# Fitting a nanobody to the loops of Auracyanin-A

How does a binder grip a surface where greasy side chains sit beside charged ones? This site on Auracyanin-A, from Chloroflexus aurantiacus, consists mostly of loops that mix leucines and prolines with glutamates and polar backbone groups. Covering the nonpolar atoms is favorable, but burying a polar group without a partner has a cost.

Target sequence: CGGGGSSGGSTGGGSGSGPVTIEIGSKGEELAFDKTELTVSAGQTVTIRFKNNSAVQQHNWILVKGGEAEAANIANAGLSAGPAANYLPADKSNIIAESPLANGNETVEVTFTAPAAGTYLYICTVPGHYPLMQGKLVVN

Starting nanobody: QLQLVESGGGLVQAGGSMRLSCAASGSVDNYYAGWHRQAPGKQRELVAAIFGGETYYDDSVKGRFTISRDNTKNTVYLQMNSLKVEDTAVYYCARPGSEKPRRLYWGQGTQVTVSS

Modelled complex:
């Protein structure tokens, strides 16, 4: 990608559009992420490294395609799924990315391609954690 | 500071019933309440939760346990029927406070022992 693009792109050529790893965790024992807003570029390869900082709770990091209505539907549909199914419905059509379910003190990862520019919700779908446990992915 | 006190535990024969209560003193968020349990040597596991008008039950207790609440008494209940020896554990209540950030608070637990 660099060869054809000798566009002084050293400042923009790799860093803003290249792969990124973003660290985010649960906020101790609270029903909250320790970051409530993340920013990426459309089409960027993104790895979320999610650390569950609770010793006793389970958490996940789920990026929703859509807004609050879709997030609520995913969380509600996940209620019957249980922990073996990551508290998620089998229908993944409104899920852009899903981390594995993190047990106490675990770190889990998910890699995805950032969607089109916009603002997206990321949530935890463990029963009852949404809507308290959410944040925004801003895609530029 | 929100305080939660579980009560109603004790010794019960298999097949029996028991009702746990979780009384809150302080300002609670009435949206969510959860019951968890922890058997010796095991991780604490979510057993039942109530949030808004919805309920969740773990497959191991579905059909036997019922979560309910009385918001006028700031109390959440877990009705446990058809108890099995495998239900023996310390049961914990969890509720968020109403102040921001809405932290999840836990009680000290109540022991449930199911004898064969």
């Amino acid at each position: 990608c660099g060869g054809g693009g000798s566009s002084g792109g050293s400042t923009g050529g790799g860093s803003g559009s290249g792969p990124v790893t973003i660290e985010i965790g649960s906020k101790g024992e609270e029903l909250a992420f320790d970051k409530t807003e993340l920013t990426v570029s459309a089409g960027q390869t993104v790895t979320i490294r999610f650390k569950n900082n609770s010793a006793v709770q389970q958490h996940n990091w789920i990026l929703v395609k859509g807004g609050e209505a879709e997030a609520a539907n995913i969380a509600n549909a996940g209620l019957s799924a249980g922990p073996a199914a990551n508290y998620l419905p089998a229908d993944k059509s409104n899920i852009i990315a899903e981390s594995p379910l993190a047990n106490g003190n675990e770190t889990v990862e998910v890699t995805f391609t950032a969607p089109a520019a916009g603002t997206y919700l990321y949530i935890c779908t463990v029963p009852g954690h949404y809507p308290l446990m959410q944040g925004k992915l801003v895609v530029n | 500071q929100l305080q939660l006190v579980e009560s109603g535990g004790g010794l019960v024969q298999a097949g029996g019933s028991m009702r746990l209560s979780c009384a809150a003193s302080g300002s609670v968020d009435n949206y969510y309440a959860g019951w968890h349990r922890q058997a010796p040597g095991k991780q604490r596991e979510l057993v039942a939760a109530i949030f808004g008008g919805e309920t969740y039950y773990d497959d191991s207790v579905k059909g036997r346990f019922t979560i309910s609440r009385d918001n006028t008494k700031n109390t959440v209940y877990l009705q446990m029927n058809s108890l099995k020896v495998e239900d023996t554990a310390v049961y914990y209540c969890a509720r968020p406070g109403s102040e921001k950030p809405r932290r999840l608070y836990w009680g000290q637990g109540t022991q449930v022992t199911v004898s064969s």

All structures and binding outcomes here are computed estimates, not measurements. Residues are numbered sequentially along each chain, not by an antibody scheme, and belong to the nanobody unless marked as the target's. Each step mutates the template, the best design so far, and is compared with it. Only improvements are carried forward.

## Around the three CDR loops

What follows from Y to L at position 31, in CDR1? Predicted binding is about the same. The tyrosine rests on target P131, whereas leucine only grazes target L132, so that ring contact seems dispensable in this template.

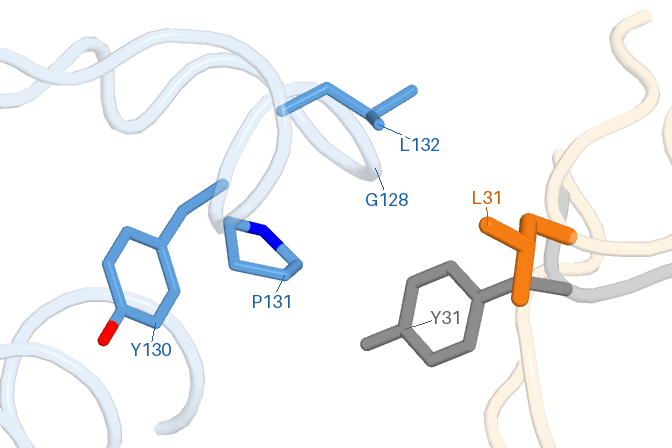
Y to L at position 31, with the old side chain gray, the new one orange, and target G128, Y130, P131 and L132 blue. Throughout, dashed lines are the polar contacts of just the one model drawn; only those that persist from model to model count as bonds in the text.

How does F to W at position 51, in CDR2, fare? It makes little predicted difference. Both rings cover target L79, P127 and G128. Y32 also reaches target L31, and Q43 reaches target N103, without evident benefit.

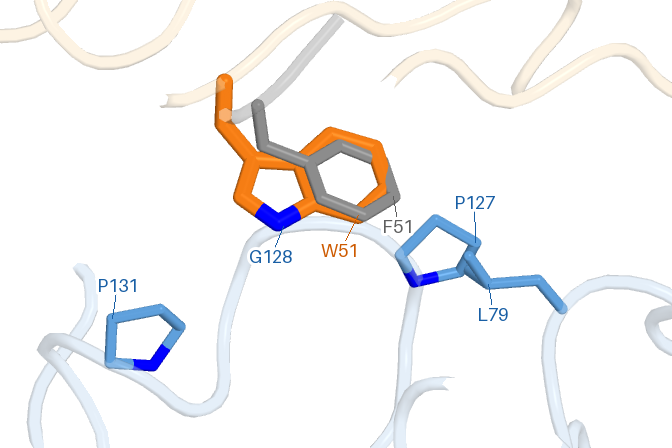
F to W at position 51, with target L79, P127, G128 and P131.

What about E to G at position 54, also in CDR2? Modelled binding holds steady. The glutamate only brushes target N76 and L79, so probably little is lost when glycine makes no lasting contact.

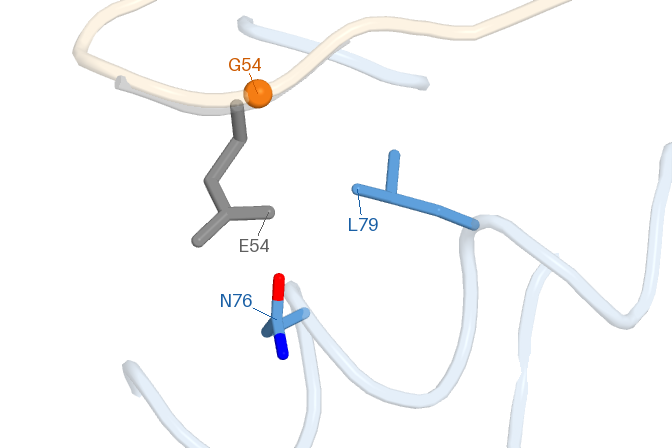
E to G at position 54, with target N76 and L79.

What does R to H at position 103, in CDR3, do? The design is predicted to bind far more weakly. Arginine lightly touches target E30, while the histidine variant cannot be placed reliably. Losing positive charge near a glutamate may matter, though so faint a contact hardly explains the size of the drop.

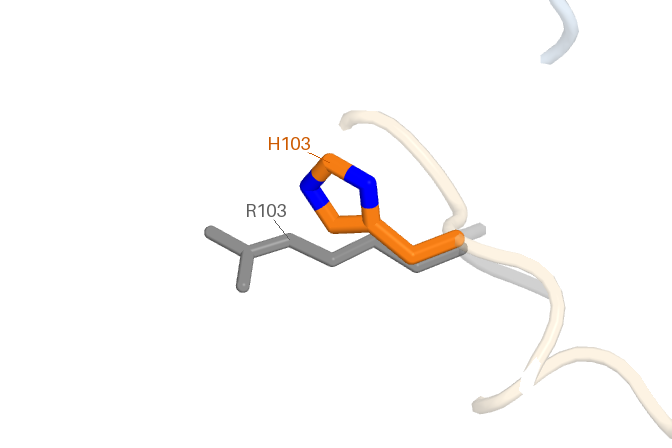
R to H at position 103, with the old binder laid onto the new pose.

Back in CDR1, what comes of Y to D at position 31? This variant is predicted to bind more weakly. Aspartate gives up the contact with target P131, although E54 now meets target L79 and Y56 hydrogen-bonds to target Y87. Since leucine is tolerated, a short, charged side chain probably suits this nonpolar patch poorly.

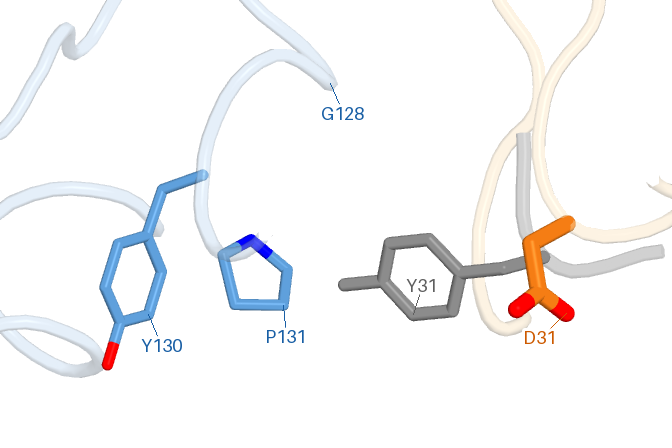
Y to D at position 31, with target G128, Y130 and P131.

And Y to I at position 31? Predicted binding stays level. Isoleucine skims target P131 and L132. The same E54 and Y56 contacts appear as with aspartate, while P101 leaves target E30. Nonpolar bulk seems sufficient here for this template.

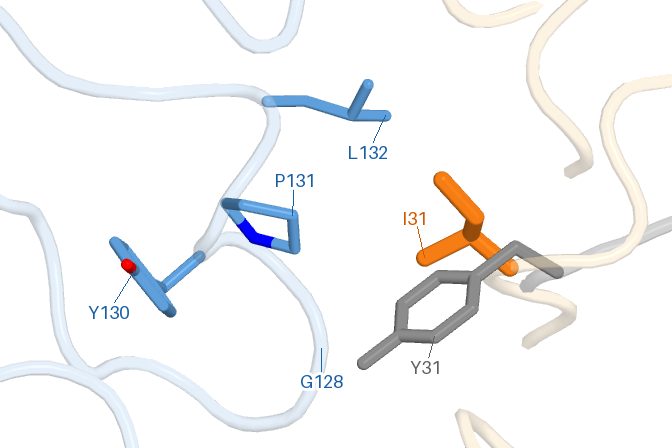
Y to I at position 31, with target G128, Y130, P131 and L132.

What is the effect of Y to K at position 56, in CDR2? The nanobody is predicted to bind much more weakly. Tyrosine lies against target L79, Y87 and P127, and with lysine no dependable arrangement emerges. A flexible, charged chain is probably a poor substitute for a ring among these largely nonpolar neighbors.

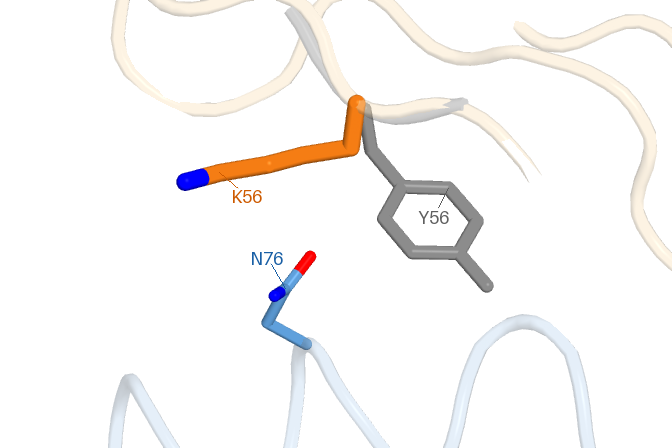
Y to K at position 56, with target N76 and the old binder laid onto the new pose.

## Near the target's L31 and L132

How does R to I at position 102, in CDR3, turn out? It is predicted to bind more tightly, and this design becomes the template. Isoleucine keeps arginine's contact with target L132 and adds a backbone-to-backbone hydrogen bond with target L31, while R103 settles against target E29. The new bond uses no side-chain atoms, so the mutation may act by repositioning the loop.

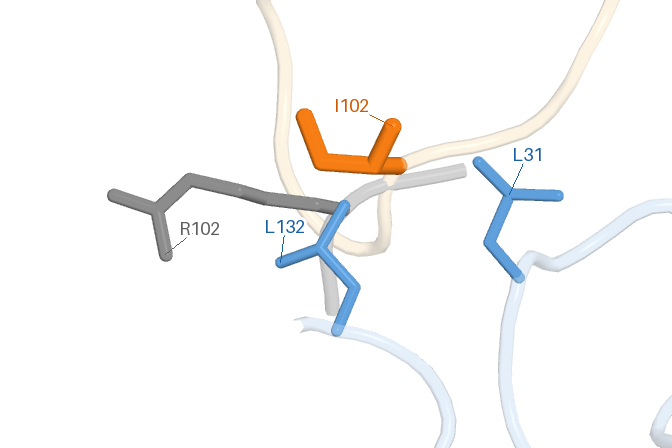
R to I at position 102, with target L31 and L132.

What happens with D to Y at position 29 and P to L at position 96 together? The double mutant is predicted to bind more tightly, and both mutations enter the template. Neither old residue holds a steady contact. Now L96, in CDR3, presses on target L31, and Y29, in CDR1, grazes target L132.

Y31 also meets target L132 and hydrogen-bonds to the backbone of target G128 and Y130, although I102 loses its backbone bond. Leucine against leucine and a better anchored Y31 could explain the gain, but this step cannot separate the two mutations.

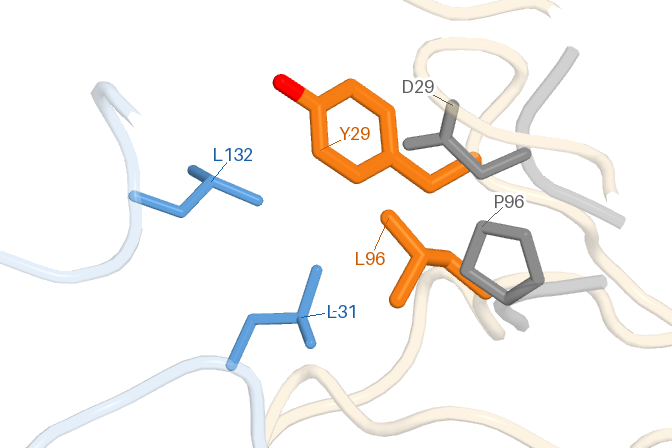
D to Y at position 29 and P to L at position 96, with target L31 and L132.

Where does L to H at position 104, in CDR3, lead? The result is predicted to bind far more weakly. Leucine contacts target L31 and Q57, and its backbone hydrogen-bonds to that of target E29. Histidine leaves the binding geometry uncertain, perhaps because its polar ring fits badly against the target leucine.

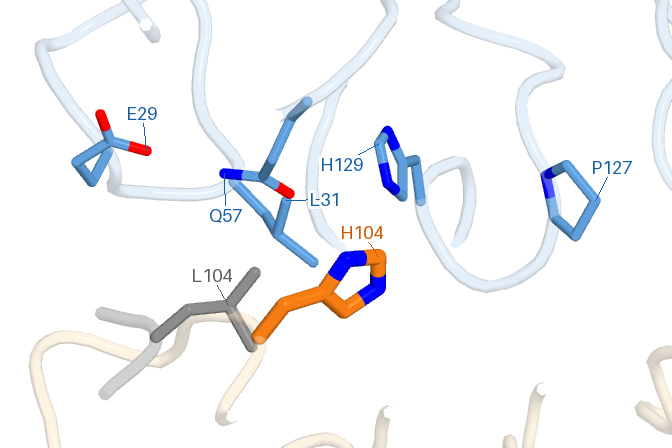
L to H at position 104, with target E29, L31, Q57, P127 and H129.

## The CDR2 and CDR1 flanks

What does D to W at position 58, in CDR2, bring? Expected binding is essentially unchanged. Tryptophan turns a glancing contact with target P83 into a firmer one, and Y29 closes on target L132, but W106 loses a hydrogen bond to target E29. These effects may cancel.

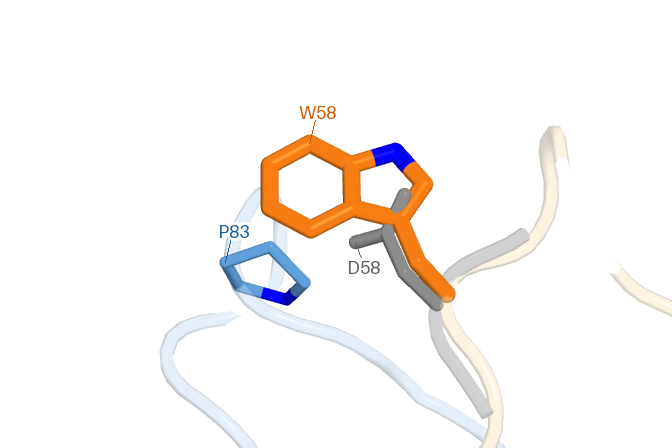
D to W at position 58, with target P83.

How about Y to N at position 29? The prediction hardly moves. Asparagine drops the faint contact with target L132, suggesting that the earlier joint gain owes little to the tyrosine ring.

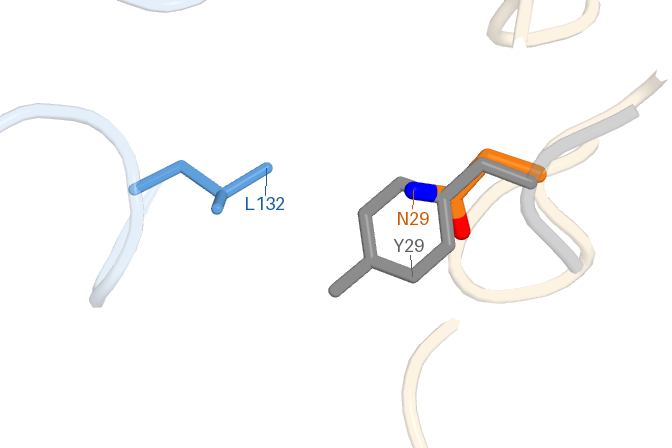
Y to N at position 29, with target L132.

What results from Y to N at position 31? This design is predicted to bind much more weakly. In the current template, tyrosine hydrogen-bonds to the backbone of target G128 and Y130 and leans on target G128 and L132. The asparagine variant finds no trustworthy placement. Like aspartate, asparagine probably lacks both the reach and the nonpolar surface for this patch.

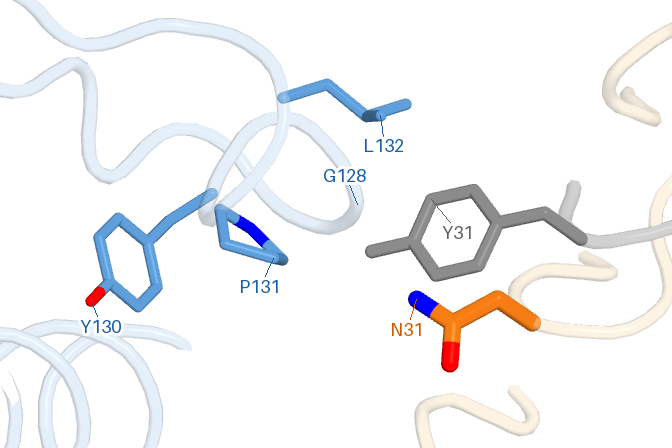
Y to N at position 31, with target G128, Y130, P131 and L132.

## CDR3 along the target's acidic loop

What if L to P at position 96 accompanies K to N at position 100? The pair is predicted to bind far more weakly. Proline loses the contact with target L31, and Y31 loses its hydrogen bonds and its hold on target L132. New contacts from E54, Y56 and I102 do not compensate. Neither residue at position 100 steadily touches the target, so losing L96 is the likelier cause, though the second mutation may contribute.

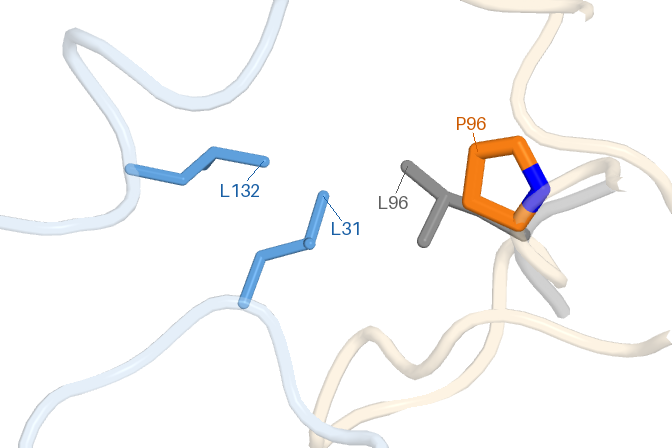
L to P at position 96, with target L31 and L132.

How does R to Y at position 103 compare? It is predicted to bind more weakly. Arginine spans target E29 and E30, while tyrosine reaches only the first. L104 also loses its backbone bond and its contact with target L31, and Q43 leaves target N103, although W106 gains target Q57. Taken with the histidine result, this suggests that the glutamates prefer a long, positive side chain.

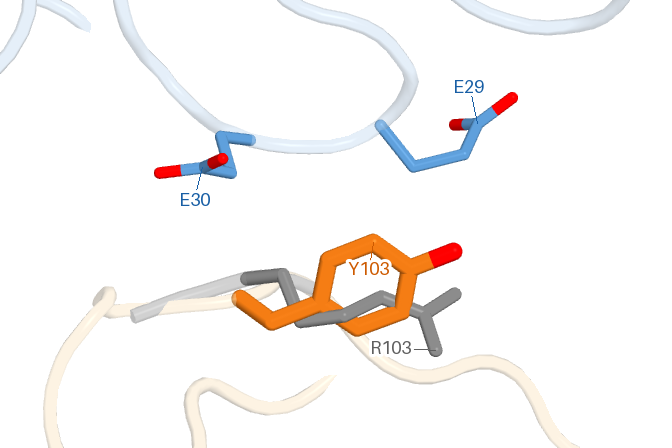
R to Y at position 103, with target E29 and E30.

What comes of I to R at position 102, restoring the starting residue? The nanobody is predicted to bind more tightly, and arginine joins the template. Isoleucine by now only brushes target E30 and L31, whereas arginine recovers the backbone bond with target L31. In both comparisons at this position, the favored residue is the one making that bond, so loop geometry may matter more than side-chain identity.

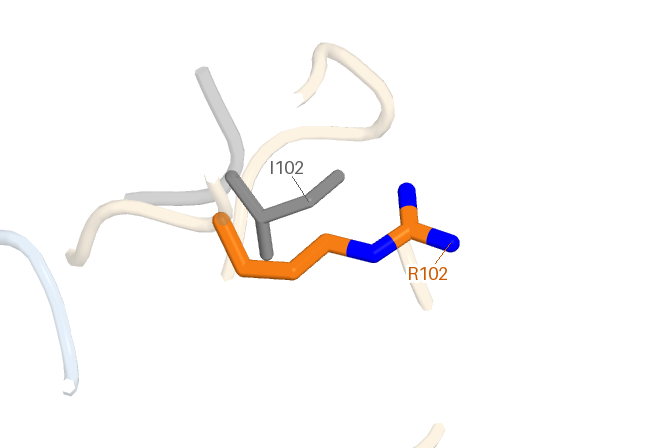
I to R at position 102.

## CDR2 near the target's Y87

What does Y to F at position 56 change? The variant is predicted to bind more weakly. Phenylalanine keeps target Y87 and P127 but loses target L79, and Q43 parts from target N103. The hydroxyl may help seat the ring, though no lost hydrogen bond accounts for the result.

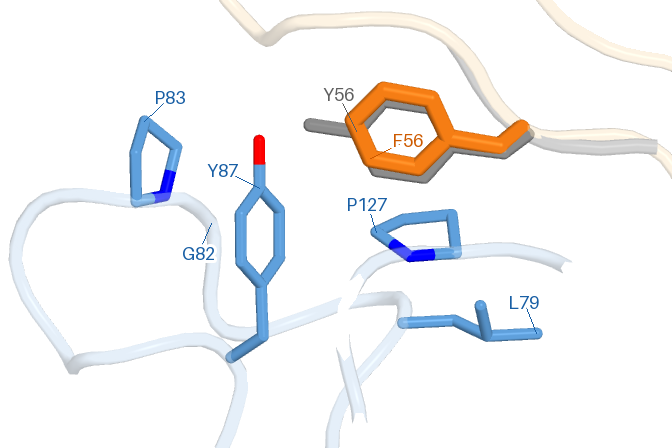
Y to F at position 56, with target L79, G82, P83, Y87 and P127.

## The whole interface

The best design carries D to Y at position 29 and P to L at position 96. It is predicted to bind far more tightly than the start, with a confidently modelled interface.

Final sequence: QLQLVESGGGLVQAGGSMRLSCAASGSVYNYYAGWHRQAPGKQRELVAAIFGGETYYDDSVKGRFTISRDNTKNTVYLQMNSLKVEDTAVYYCARLGSEKPRRLYWGQGTQVTVSS

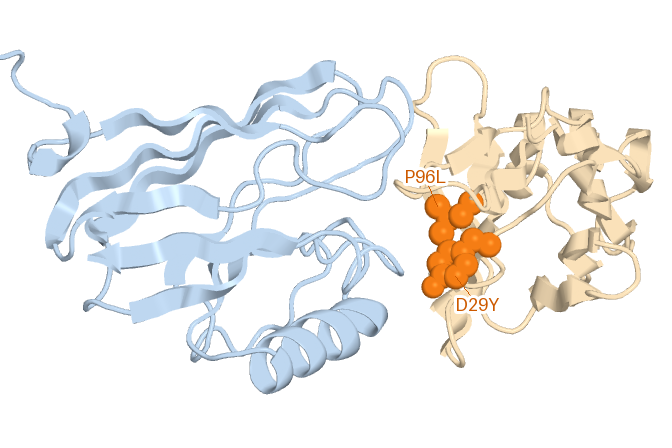
The final complex, with the target pale blue, the binder pale orange, and side chains that differ from the start as orange spheres.

The predictions favor aromatic rings over target L79 and P127, with phenylalanine or tryptophan at position 51 and tyrosine at 56. They favor leucines at 96 and 104 against target L31, tyrosine at 31 reaching the backbone of target G128 and Y130, and arginine at 103 beside target E29 and E30. Backbone hydrogen bonds from positions 102 and 104 fasten CDR3, and the preferred side chain at 102 depends on the surrounding sequence. Framework residues Q43, R44, L46 and W106 add contacts but are untested.

The mutations tried at 54 and 58 make little predicted difference, and position 29 accepts asparagine in place of tyrosine. The predictions argue against short polar residues at 31, lysine or phenylalanine at 56, histidine or tyrosine at 103, histidine at 104, and probably proline at 96.